# Antibody Fv variants against an IS110 family transposase

The target is an IS110 family transposase from Sphingomonadales, possibly a single domain of it: MREQLVRAHAAMKNQLRGLLKLFGLRLGSATTSAKRAERLQVLLAQRPELEAPLAPLVAALSALEAQIAAATRELKRRTAADPVCARLMTVPGVGPVNAMTFKASVEDPSRFARGADVGAFAGLVPRRHQSGERDTKGRISKAGDRMLRRSLYEAANSLLARVKRDCALRRWGLELAATKGPKRARVAVARKLALLLHTLWRTETDFRWA

The starting antibody Fv is: VH: QVQLQQSGADLVRPGASVKLSCTASGFDFTISFVHWVKQRPEQGLEWIGRIVLVNQETKYAPKFQDKATLTADTSSNTAYLQLSSLTSEDTAVYYCGRWGLNDSWGQGTTLTVSS VL: DIVMTQSQKLMSTSVGDRVSITCKASQIVSNDVAWYQQKPGQSPKPLIYLESSRLTGVPDRFTGSGSGTDFTLTINNVQSDDLADYFCLQLYKFPRTFGAGTKLELK

The predicted pose of the binder on its target:
Amino acid sequence: MREQLVRAHAAMKNQLRGLLKLFGLRLGSATTSAKRAERLQVLLAQRPELEAPLAPLVAALSALEAQIAAATRELKRRTAADPVCARLMTVPGVGPVNAMTFKASVEDPSRFARGADVGAFAGLVPRRHQSGERDTKGRISKAGDRMLRRSLYEAANSLLARVKRDCALRRWGLELAATKGPKRARVAVARKLALLLHTLWRTETDFRWA
Amino acid sequence: QVQLQQSGADLVRPGASVKLSCTASGFDFTISFVHWVKQRPEQGLEWIGRIVLVNQETKYAPKFQDKATLTADTSSNTAYLQLSSLTSEDTAVYYCGRWGLNDSWGQGTTLTVSS
Amino acid sequence: DIVMTQSQKLMSTSVGDRVSITCKASQIVSNDVAWYQQKPGQSPKPLIYLESSRLTGVPDRFTGSGSGTDFTLTINNVQSDDLADYFCLQLYKFPRTFGAGTKLELK
């Protein structure tokens, strides 16, 4: 559900920017809902005739933002109370969305004999000519596969770009980015994250910083 | 520093029940898994089960499913192992522990079941 | 249940030697094996998790290796302080199961 709300929000933000552009106006670098609201107030004070045509889109955007915030708070509460998700979140770069997506997509760690099979299931390996996907009884929907892949990729990006504390996985990924480029490094790190998360879940062990 | 402090040695009669405790100090691990292990000299180490303190979710080894009951008190960071219908085969040292790369074990509790 | 077999129940060695303690699983357990040291009168002390990951404070003369069903704890340059029982543990399936242990003693 939250994923659908986030997509709708992004689409409505793009519609708002497009509509403002037709009238020669820009939101600028408004990155938060508070900053966007402030910028819109300024623009509408100068062009008050635009209030009526924009009001339905602004109201829909505000309602979506409220629903996304509520869903995010609920997700944080659920993942903090979920021992599996809490353990997965000990891994740097893995937040509540990543942990819950991984748990929901994998469902049961015994579905995969090895953590590397989770990466293949998510489509993160460069080439698979030995096994392809799981056997017929273990296949997931195309939508679940895409969500898992995106989530692992985002966790890898967060580990490489936003995490400040050093660890062996981060060092390895940064070195790979320097030699093979950031895109290949993110895929490689995402693959290692899939293996790591599956192992921590199955063994009920914690992530080691170092 | 994380420490797991276990209750002291206990001497009980066959047929009774006993409740052993394991208290964490030094950090809040209400979402941590607390494992229980039985050790007898001839039988080695046997995994009894584990509990998560926050929601009291449990898993048991089949051998202990009708012998052991794991509970927890989250307000005191304490896990409990209750053993029922005690026999001489329950005479052992019982350890609690958190497993993982940051694991810690309690000092052990010696239980003696004797007439 | 997965049986973890440590076929060597007792090993005698000398200070400075290299010792290899083996553990065999009754089925594939991936790399999900931990190693523990237990000295007389003490609780088990973890050495290695997930086949080869050494815990903080464990000397680097302790190394783990293996995969699948065959696992080895190697102690290089054995010290007198290494006199203990050593146990493997599989973390692959429930119930968790330990090997029966290998006692290391110095000659």
């Amino acid at each position: 559900m939250r994923e659908q709300l986030v997509r709708a929000h992004a689409a409505m933000k793009n519609q708002l920017r497009g509509l403002l552009k037709l009238f020669g106006l820009r939101l600028g670098s408004a990155t938060t809902s508070a900053k966007r609201a402030e910028r819109l107030q300024v623009l509408l004070a100068q062009r008050p005739e635009l209030e009526a045509p924009l009001a339905p889109l602004v109201a829909a955007l505000s309602a979506l933002e409220a629903q996304i915030a509520a869903a995010t708070r609920e997700l944080k509460r659920r993942t903090a109370a979920d021992p599996v998700c809490a353990r997965l979140m000990t891994v740097p770069g893995v937040g509540p969305v990543n942990a819950m997506t991984f748990k929901a997509s994998v469902e049961d760690p015994s579905r995969f004999a090895r953590g590397a099979d989770v990466g293949a299931f998510a489509g993160l390996v460069p080439r698979r000519h030995q096994s392809g996907e799981r056997d017929t009884k273990g296949r997931i929907s195309k939508a679940g596969d895409r969500m898992l892949r995106r989530s692992l990729y985002e966790a890898a990006n967060s580990l490489l770009a936003r995490v400040k504390r050093d660890c062996a996985l981060r060092r390895w990924g940064l070195e790979l980015a320097a030699t093979k480029g950031p895109k290949r490094a993110r895929v490689a790190v995402a693959r290692k994250l899939a293996l790591l998360l599956h192992t921590l879940w199955r063994t009920e062990t914690d992530f080691r910083w170092a | 520093q994380v420490q797991l402090q276990q209750s002291g040695a206990d001497l009980v009669r066959p047929g009774a029940s006993v409740k052993l405790s394991c208290t964490a100090s030094g950090f809040d691990f209400t979402i941590s898994f607390v494992h229980w292990v039985k050790q007898r000299p001839e039988q080695g180490l046997e995994w009894i089960g584990r509990i998560v303190l926050v929601n009291q979710e449990t898993k048991y080894a089949p051998k202990f499913q009708d012998k052991a009951t794991l509970t927890a008190d989250t307000s005191s960071n304490t896990a409990y192992l209750q053993l029922s219908s005690l026999t001489s085969e329950d005479t052992a040292v019982y350890y609690c522990g958190r497993w993982g790369l940051n694991d810690s074990w309690g000092q052990g509790t010696t239980l003696t079941v004797s007439s | 249940d997965i049986v973890m077999t440590q076929s060597q129940k007792l090993m005698s060695t000398s200070v400075g030697d290299r010792v290899s303690i083996t553990c065999k699983a009754s089925q594939i357990v991936s790399n999900d094996v931990a190693w523990y040291q237990q000295k007389p009168g003490q609780s088990p002390k973890p050495l290695i998790y997930l086949e080869s990951s050494r815990l903080t404070g464990v000397p680097d003369r302790f190394t783990g290796s293996g995969s699948g069903t065959d696992f080895t704890l190697t102690i290089n340059n054995v010290q007198s302080d290494d006199l203990a029982d050593y146990f493997c543990l599989q973390l692959y399936k429930f119930p968790r199961t330990f090997g029966a242990g290998t006692k290391l003693e110095l000659k």

Heavy and light chain residues carry the prefixes H: and L:, and target residues carry none. Numbering is sequential along each chain. All structures and binding changes here are computed predictions, not observations.

The site combines a helical patch (P83, A86, R87), a loop at A113, and a helix running into a loop from T199 to R208. Each mutant is built on and compared with the reference, the best design so far.

## 1. CDR-H1 and CDR-L2

H:I31→L / L:L55→Q scores below the starting design. In the reference, H:I31 packs against A86 and L:L55 grazes R208. The mutant cannot be placed confidently on the target, so contacts explain neither swap's effect.

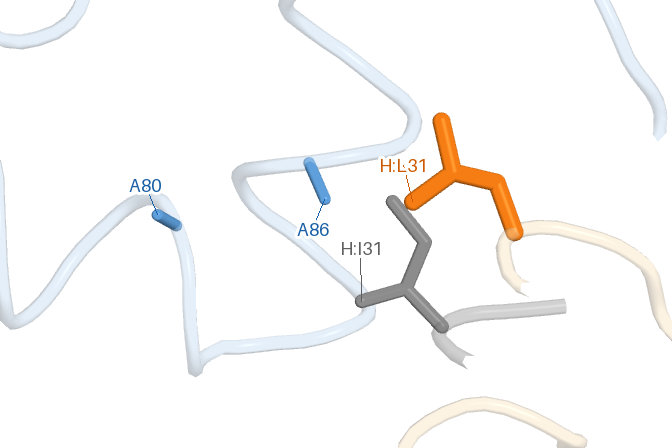
H:I31→L near A80 and A86, with the old side chain gray, the new one orange and target residues blue. Here and below, any dashes link polar atoms that lie close in one sampled model; the text goes by what most predictions agree on, which may be fewer bonds.

## 2. CDR-H3 and CDR-L3

H:G100→V / L:Y92→D scores below the reference and yields no reliable pose. L:Y92 normally packs on R202 and hydrogen-bonds to the A113 backbone, which a short aspartate may not reach. Valine could also constrain the loop where H:G100 skirts T205 and D206.

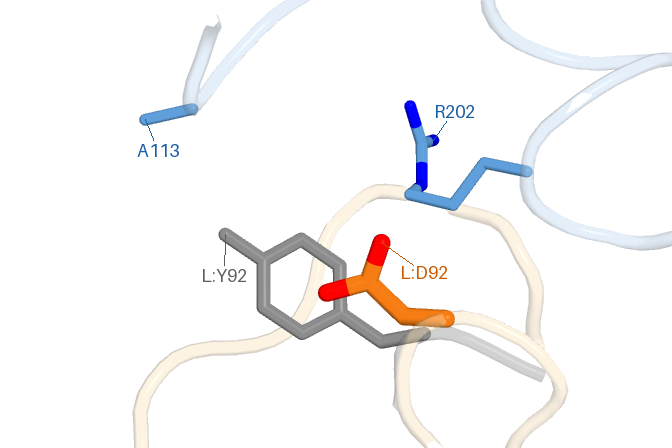
L:Y92→D with A113 and R202, the mutant overlaid on the reference pose.

## 3. CDR-H1 and CDR-H3

H:I31→L / H:S32→Y / H:L101→Y scores above the reference and replaces it. H:L31 trades A86 for A81 and P83, and H:Y32 newly brushes R87 and D206. H:Y101 packs against D206 and R208, which leucine only grazed, while L:R96 gains a salt bridge to E204. Broader coverage by the aromatic rings plausibly helps, though no swap is isolated.

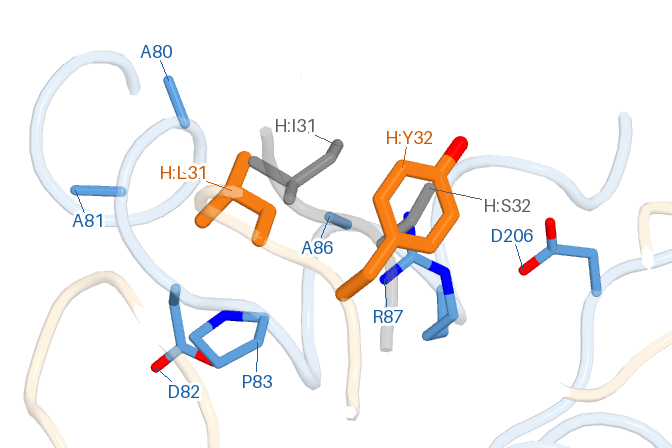
H:I31→L / H:S32→Y beside A81, P83, A86, R87 and D206.

## 4. CDR-H1

With H:T30→A / H:F33→Y, the mutant scores above the reference, and both swaps are kept. H:Y33 retains packing on R87 and E204 and adds P83, while H:30 makes no stable contact in either form. H:L31 picks up A86 as H:Y101 releases D206. A ring with a polar tip seems suited to this partly charged patch.

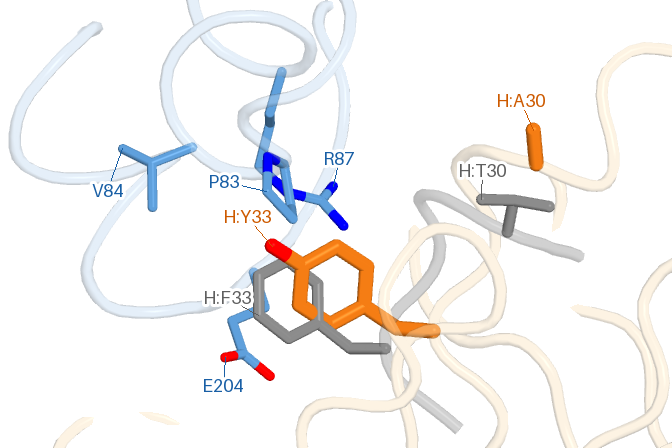
H:T30→A / H:F33→Y with P83, V84, R87 and E204.

## 5. CDR-H3 and CDR-L1

H:Y101→W / L:D32→N scores level with the reference, which stays. Either ring at H:101 packs on R208. L:N32 keeps T203 but gives up the aspartate's salt bridge to R202, and L:L50 leaves T203. That salt bridge appears dispensable here, unless tryptophan compensates.

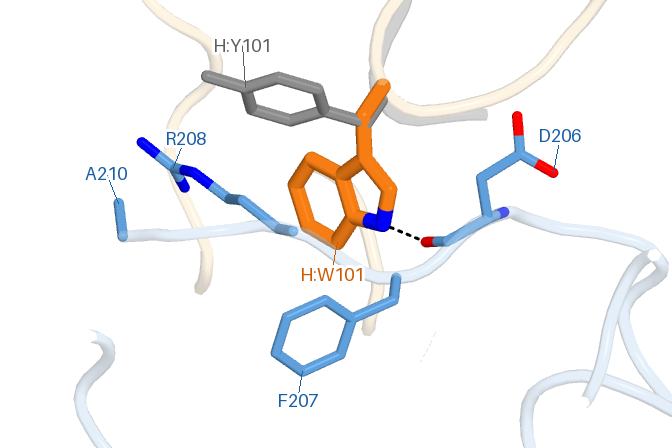
H:Y101→W beside D206, F207 and R208.

## 6. CDR-L2

The pair L:S53→D / L:R54→Y scores below the reference. Both original residues lightly touch R208; L:D53 now forms a salt bridge with it, while L:Y54 has no lasting contact. The pose shifts, bringing L:E51 onto T199 and L:T56 onto F207. L:L50 loses T199 and T203, and L:Y92 loses its bond to A113, which may outweigh the new charge pair.

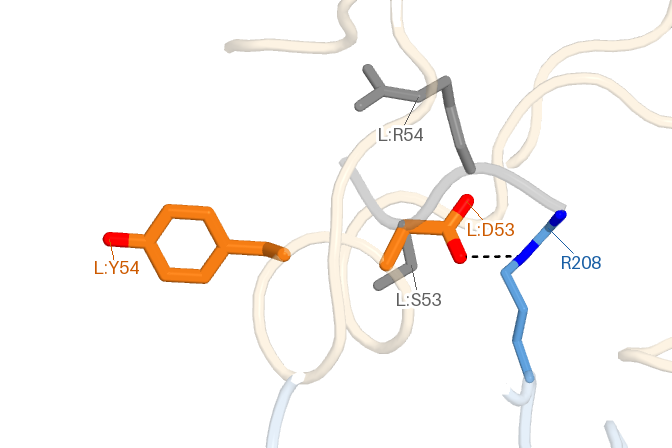
L:S53→D / L:R54→Y at R208, the old binder overlaid on the new pose.

## 7. CDR-L1

L:S30→E / L:D32→T scores above the reference and is carried forward. L:E30 packs on R114, whereas serine only grazed R202. L:T32 keeps T203 and drops the R202 salt bridge. The loop's negative charge thus moves to a longer side chain, which may better suit these arginines.

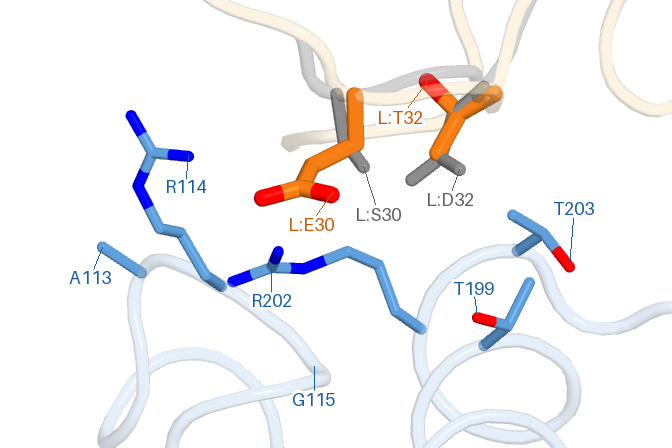
L:S30→E / L:D32→T with R114, R202 and T203.

## 8. CDR-H3 and CDR-L2

Scoring H:N102→D / L:S53→N puts it above the reference, so it takes over. Neither position contacts the target steadily before or after, suggesting an indirect effect. H:Y33 gains a hydrogen bond to R87, H:G100 pairs backbone to backbone with D206, and H:D103 forms a salt bridge with R208. Lost are the H:R98–D206 salt bridge and the packing of H:Y101 on R208 and L:Y49 on T205.

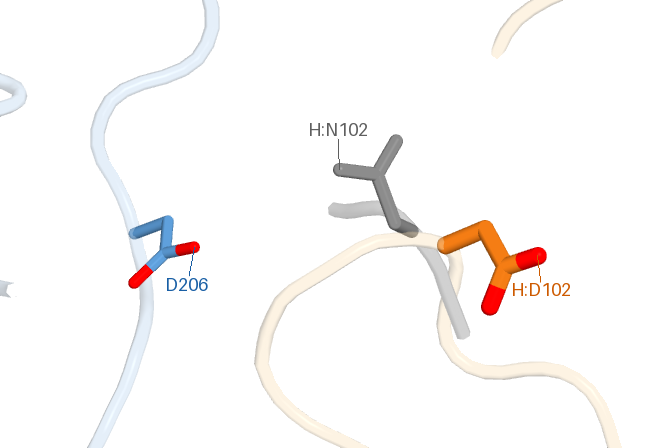
H:N102→D shown with D206.

## 9. CDR-H3 and CDR-L1

H:G100→Y / H:Y101→W / L:E30→W scores below the reference. H:Y100 packs on T205, and H:W101 on T205, D206 and R208, replacing backbone hydrogen bonds to D206 and R208. H:D103 also loses its salt bridge. In this reference, L:E30 bonds to the G115 backbone and pairs with R202; tryptophan loses both, keeps R114 and bonds to the A113 backbone. Bulk seems a poor substitute for these polar contacts.

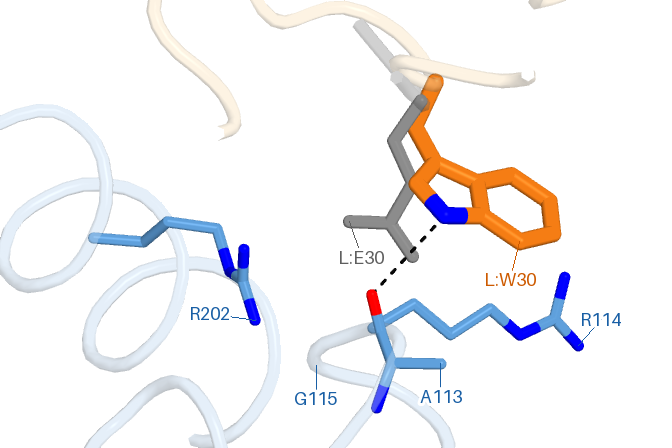
L:E30→W among A113, R114, G115 and R202.

## 10. CDR-H1 and CDR-H3

For H:L31→K / H:D102→Y, the score is below the reference. Leucine lightly touches A80, A81, P83 and A86, a nonpolar patch that lysine does not engage. H:102 still has no steady contact, yet the H:G100–D206 bond and L:E30–R202 salt bridge disappear. Either swap could be responsible.

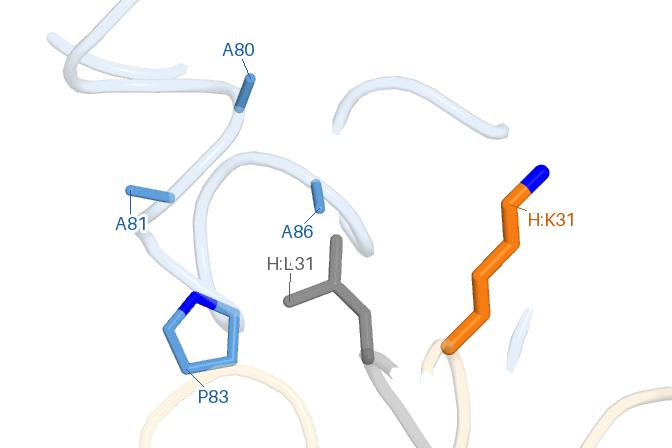
H:L31→K near A80, A81, P83 and A86.

## 11. CDR-H1 and CDR-H3

H:V34→I / H:W99→F scores below the reference. H:34 stays off the target, and the faint contacts of H:99 move from R87 and E204 to E204 and T205. The H:Y33–R87, H:G100–D206 and H:D103–R208 interactions all vanish, so the original residues may support the shape of these loops.

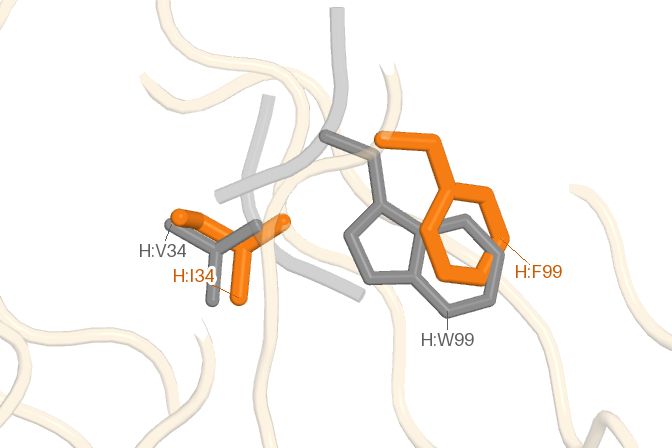
H:V34→I / H:W99→F, with no target residue close enough to draw.

## 12. CDR-H1 and CDR-H2

The mutant H:L31→H / H:R50→Y scores far below the reference, with no dependable pose. Tyrosine cannot reproduce the salt bridge from H:R50 to E204, a likely cost. Histidine also brings polarity to the alanine and proline patch that leucine skims.

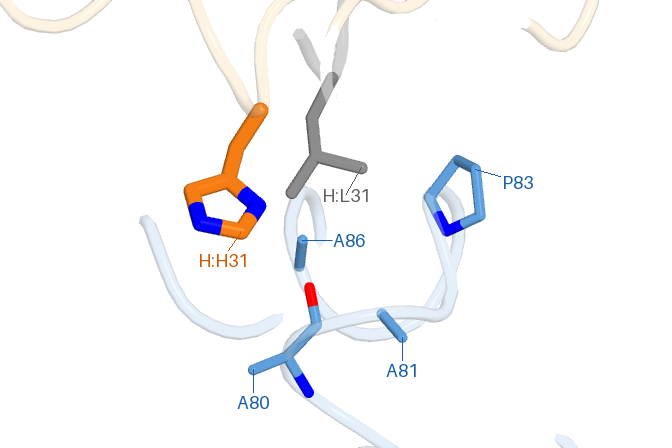
H:L31→H beside A80, A81, P83 and A86.

## 13. CDR-H2 and CDR-L1

H:V52→H / L:E30→Q scores about even with the reference and is not kept. Histidine packs on P83 as valine does. L:Q30 holds R114 but loses G115 and R202, and the H:Y33–R87, H:G100–D206 and H:D103–R208 interactions lapse. These losses may be offset by H:L31, which packs on T90 and bonds through its backbone to R87, and by H:Y32, which bonds to D206.

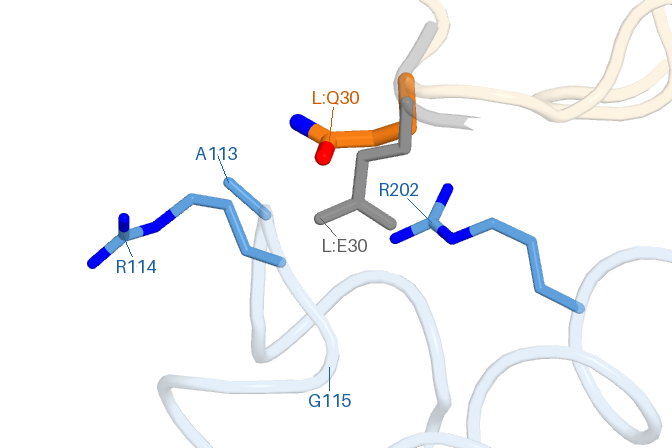
L:E30→Q with R114, G115 and R202.

## 14. Heavy-chain CDRs

H:Y33→F / H:R50→F / H:D103→R scores far below the reference, and its placement is uncertain. The swaps remove the groups that bond to R87, E204 and R208, respectively. Arginine at H:103 might also repel R208. Their individual costs cannot be separated.

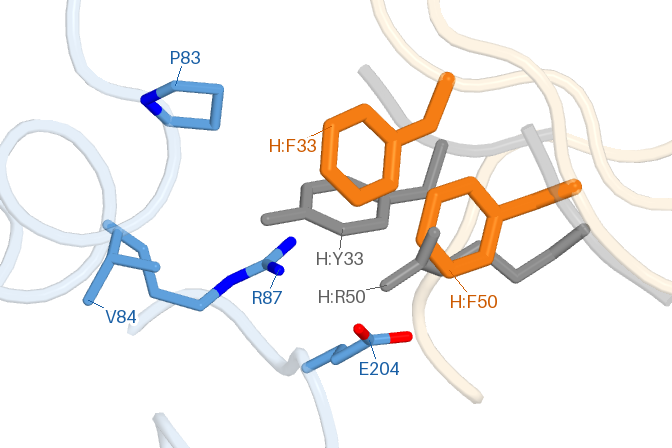
H:Y33→F / H:R50→F with P83, R87 and E204, the mutant overlaid on the reference pose.

## 15. CDR-L1 and CDR-L2

With L:E30→K / L:L50→M, the score falls far below the reference. L:K30 still packs on R114 but loses G115 and R202. L:M50 keeps T199 and loses T203, which L:R96 now contacts, and the H:G100–D206 bond breaks. Since neutral glutamine is tolerated in mutant 13, positive charge beside the arginines is a plausible cause, though methionine may contribute.

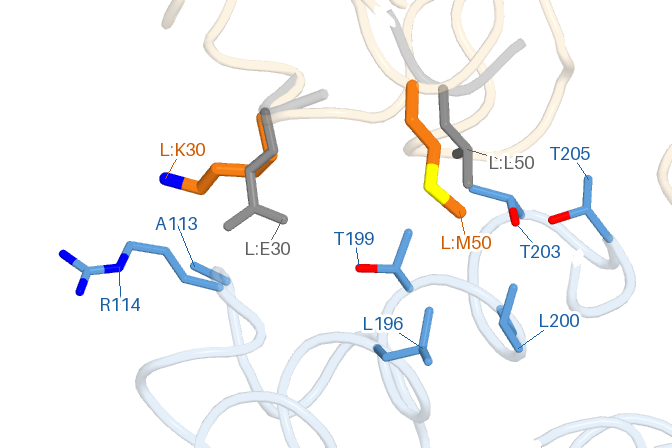
L:E30→K / L:L50→M with R114, T199 and T203.

## Final design and site preferences

The best design is mutant 8, which accumulates the swaps of mutants 3, 4, 7 and 8: VH: QVQLQQSGADLVRPGASVKLSCTASGFDFALYYVHWVKQRPEQGLEWIGRIVLVNQETKYAPKFQDKATLTADTSSNTAYLQLSSLTSEDTAVYYCGRWGYDDSWGQGTTLTVSS VL: DIVMTQSQKLMSTSVGDRVSITCKASQIVENTVAWYQQKPGQSPKPLIYLESNRLTGVPDRFTGSGSGTDFTLTINNVQSDDLADYFCLQLYKFPRTFGAGTKLELK

It scores far above the start, and its predicted interface is moderately confident.

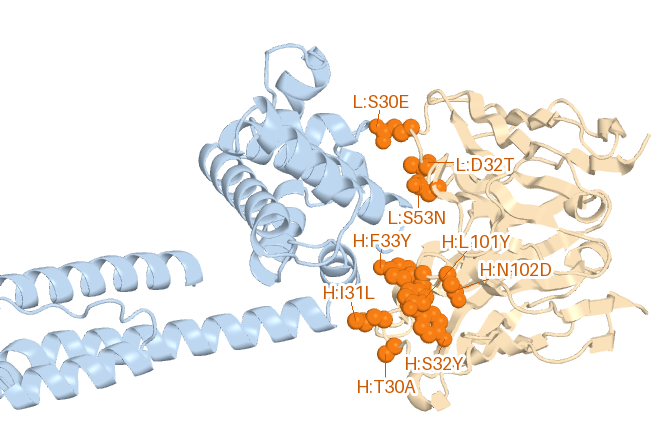
The final complex, with the target pale blue, the binder pale orange and side chains that differ from the start as orange spheres.

The predictions favor an interface centered on R202 to R208. E204 is best met by arginines at H:50 and L:96; both mutants lacking H:R50 score far below the reference, although each carries other swaps. T199 and T203 suit compact packing from L:L50, with L:T32 and L:L91 also on T203. L:Y92 links R202 to the A113 backbone.

Along the following loop, the models favor glycine at H:100 against D206, an aromatic at H:101, and aspartate at H:103 facing R208. On the flanks, they favor tyrosine at H:33 over P83 and R87, leucine at H:31, and glutamate, or possibly glutamine, at L:30 beside R114.

The changes to avoid, on these predictions, are positive charges facing the target's arginines, larger residues at H:100, and new charge pairs that come at the expense of existing packing. Residues with little direct contact, such as H:V34 and H:W99, also warrant caution because they may position those that carry the interface.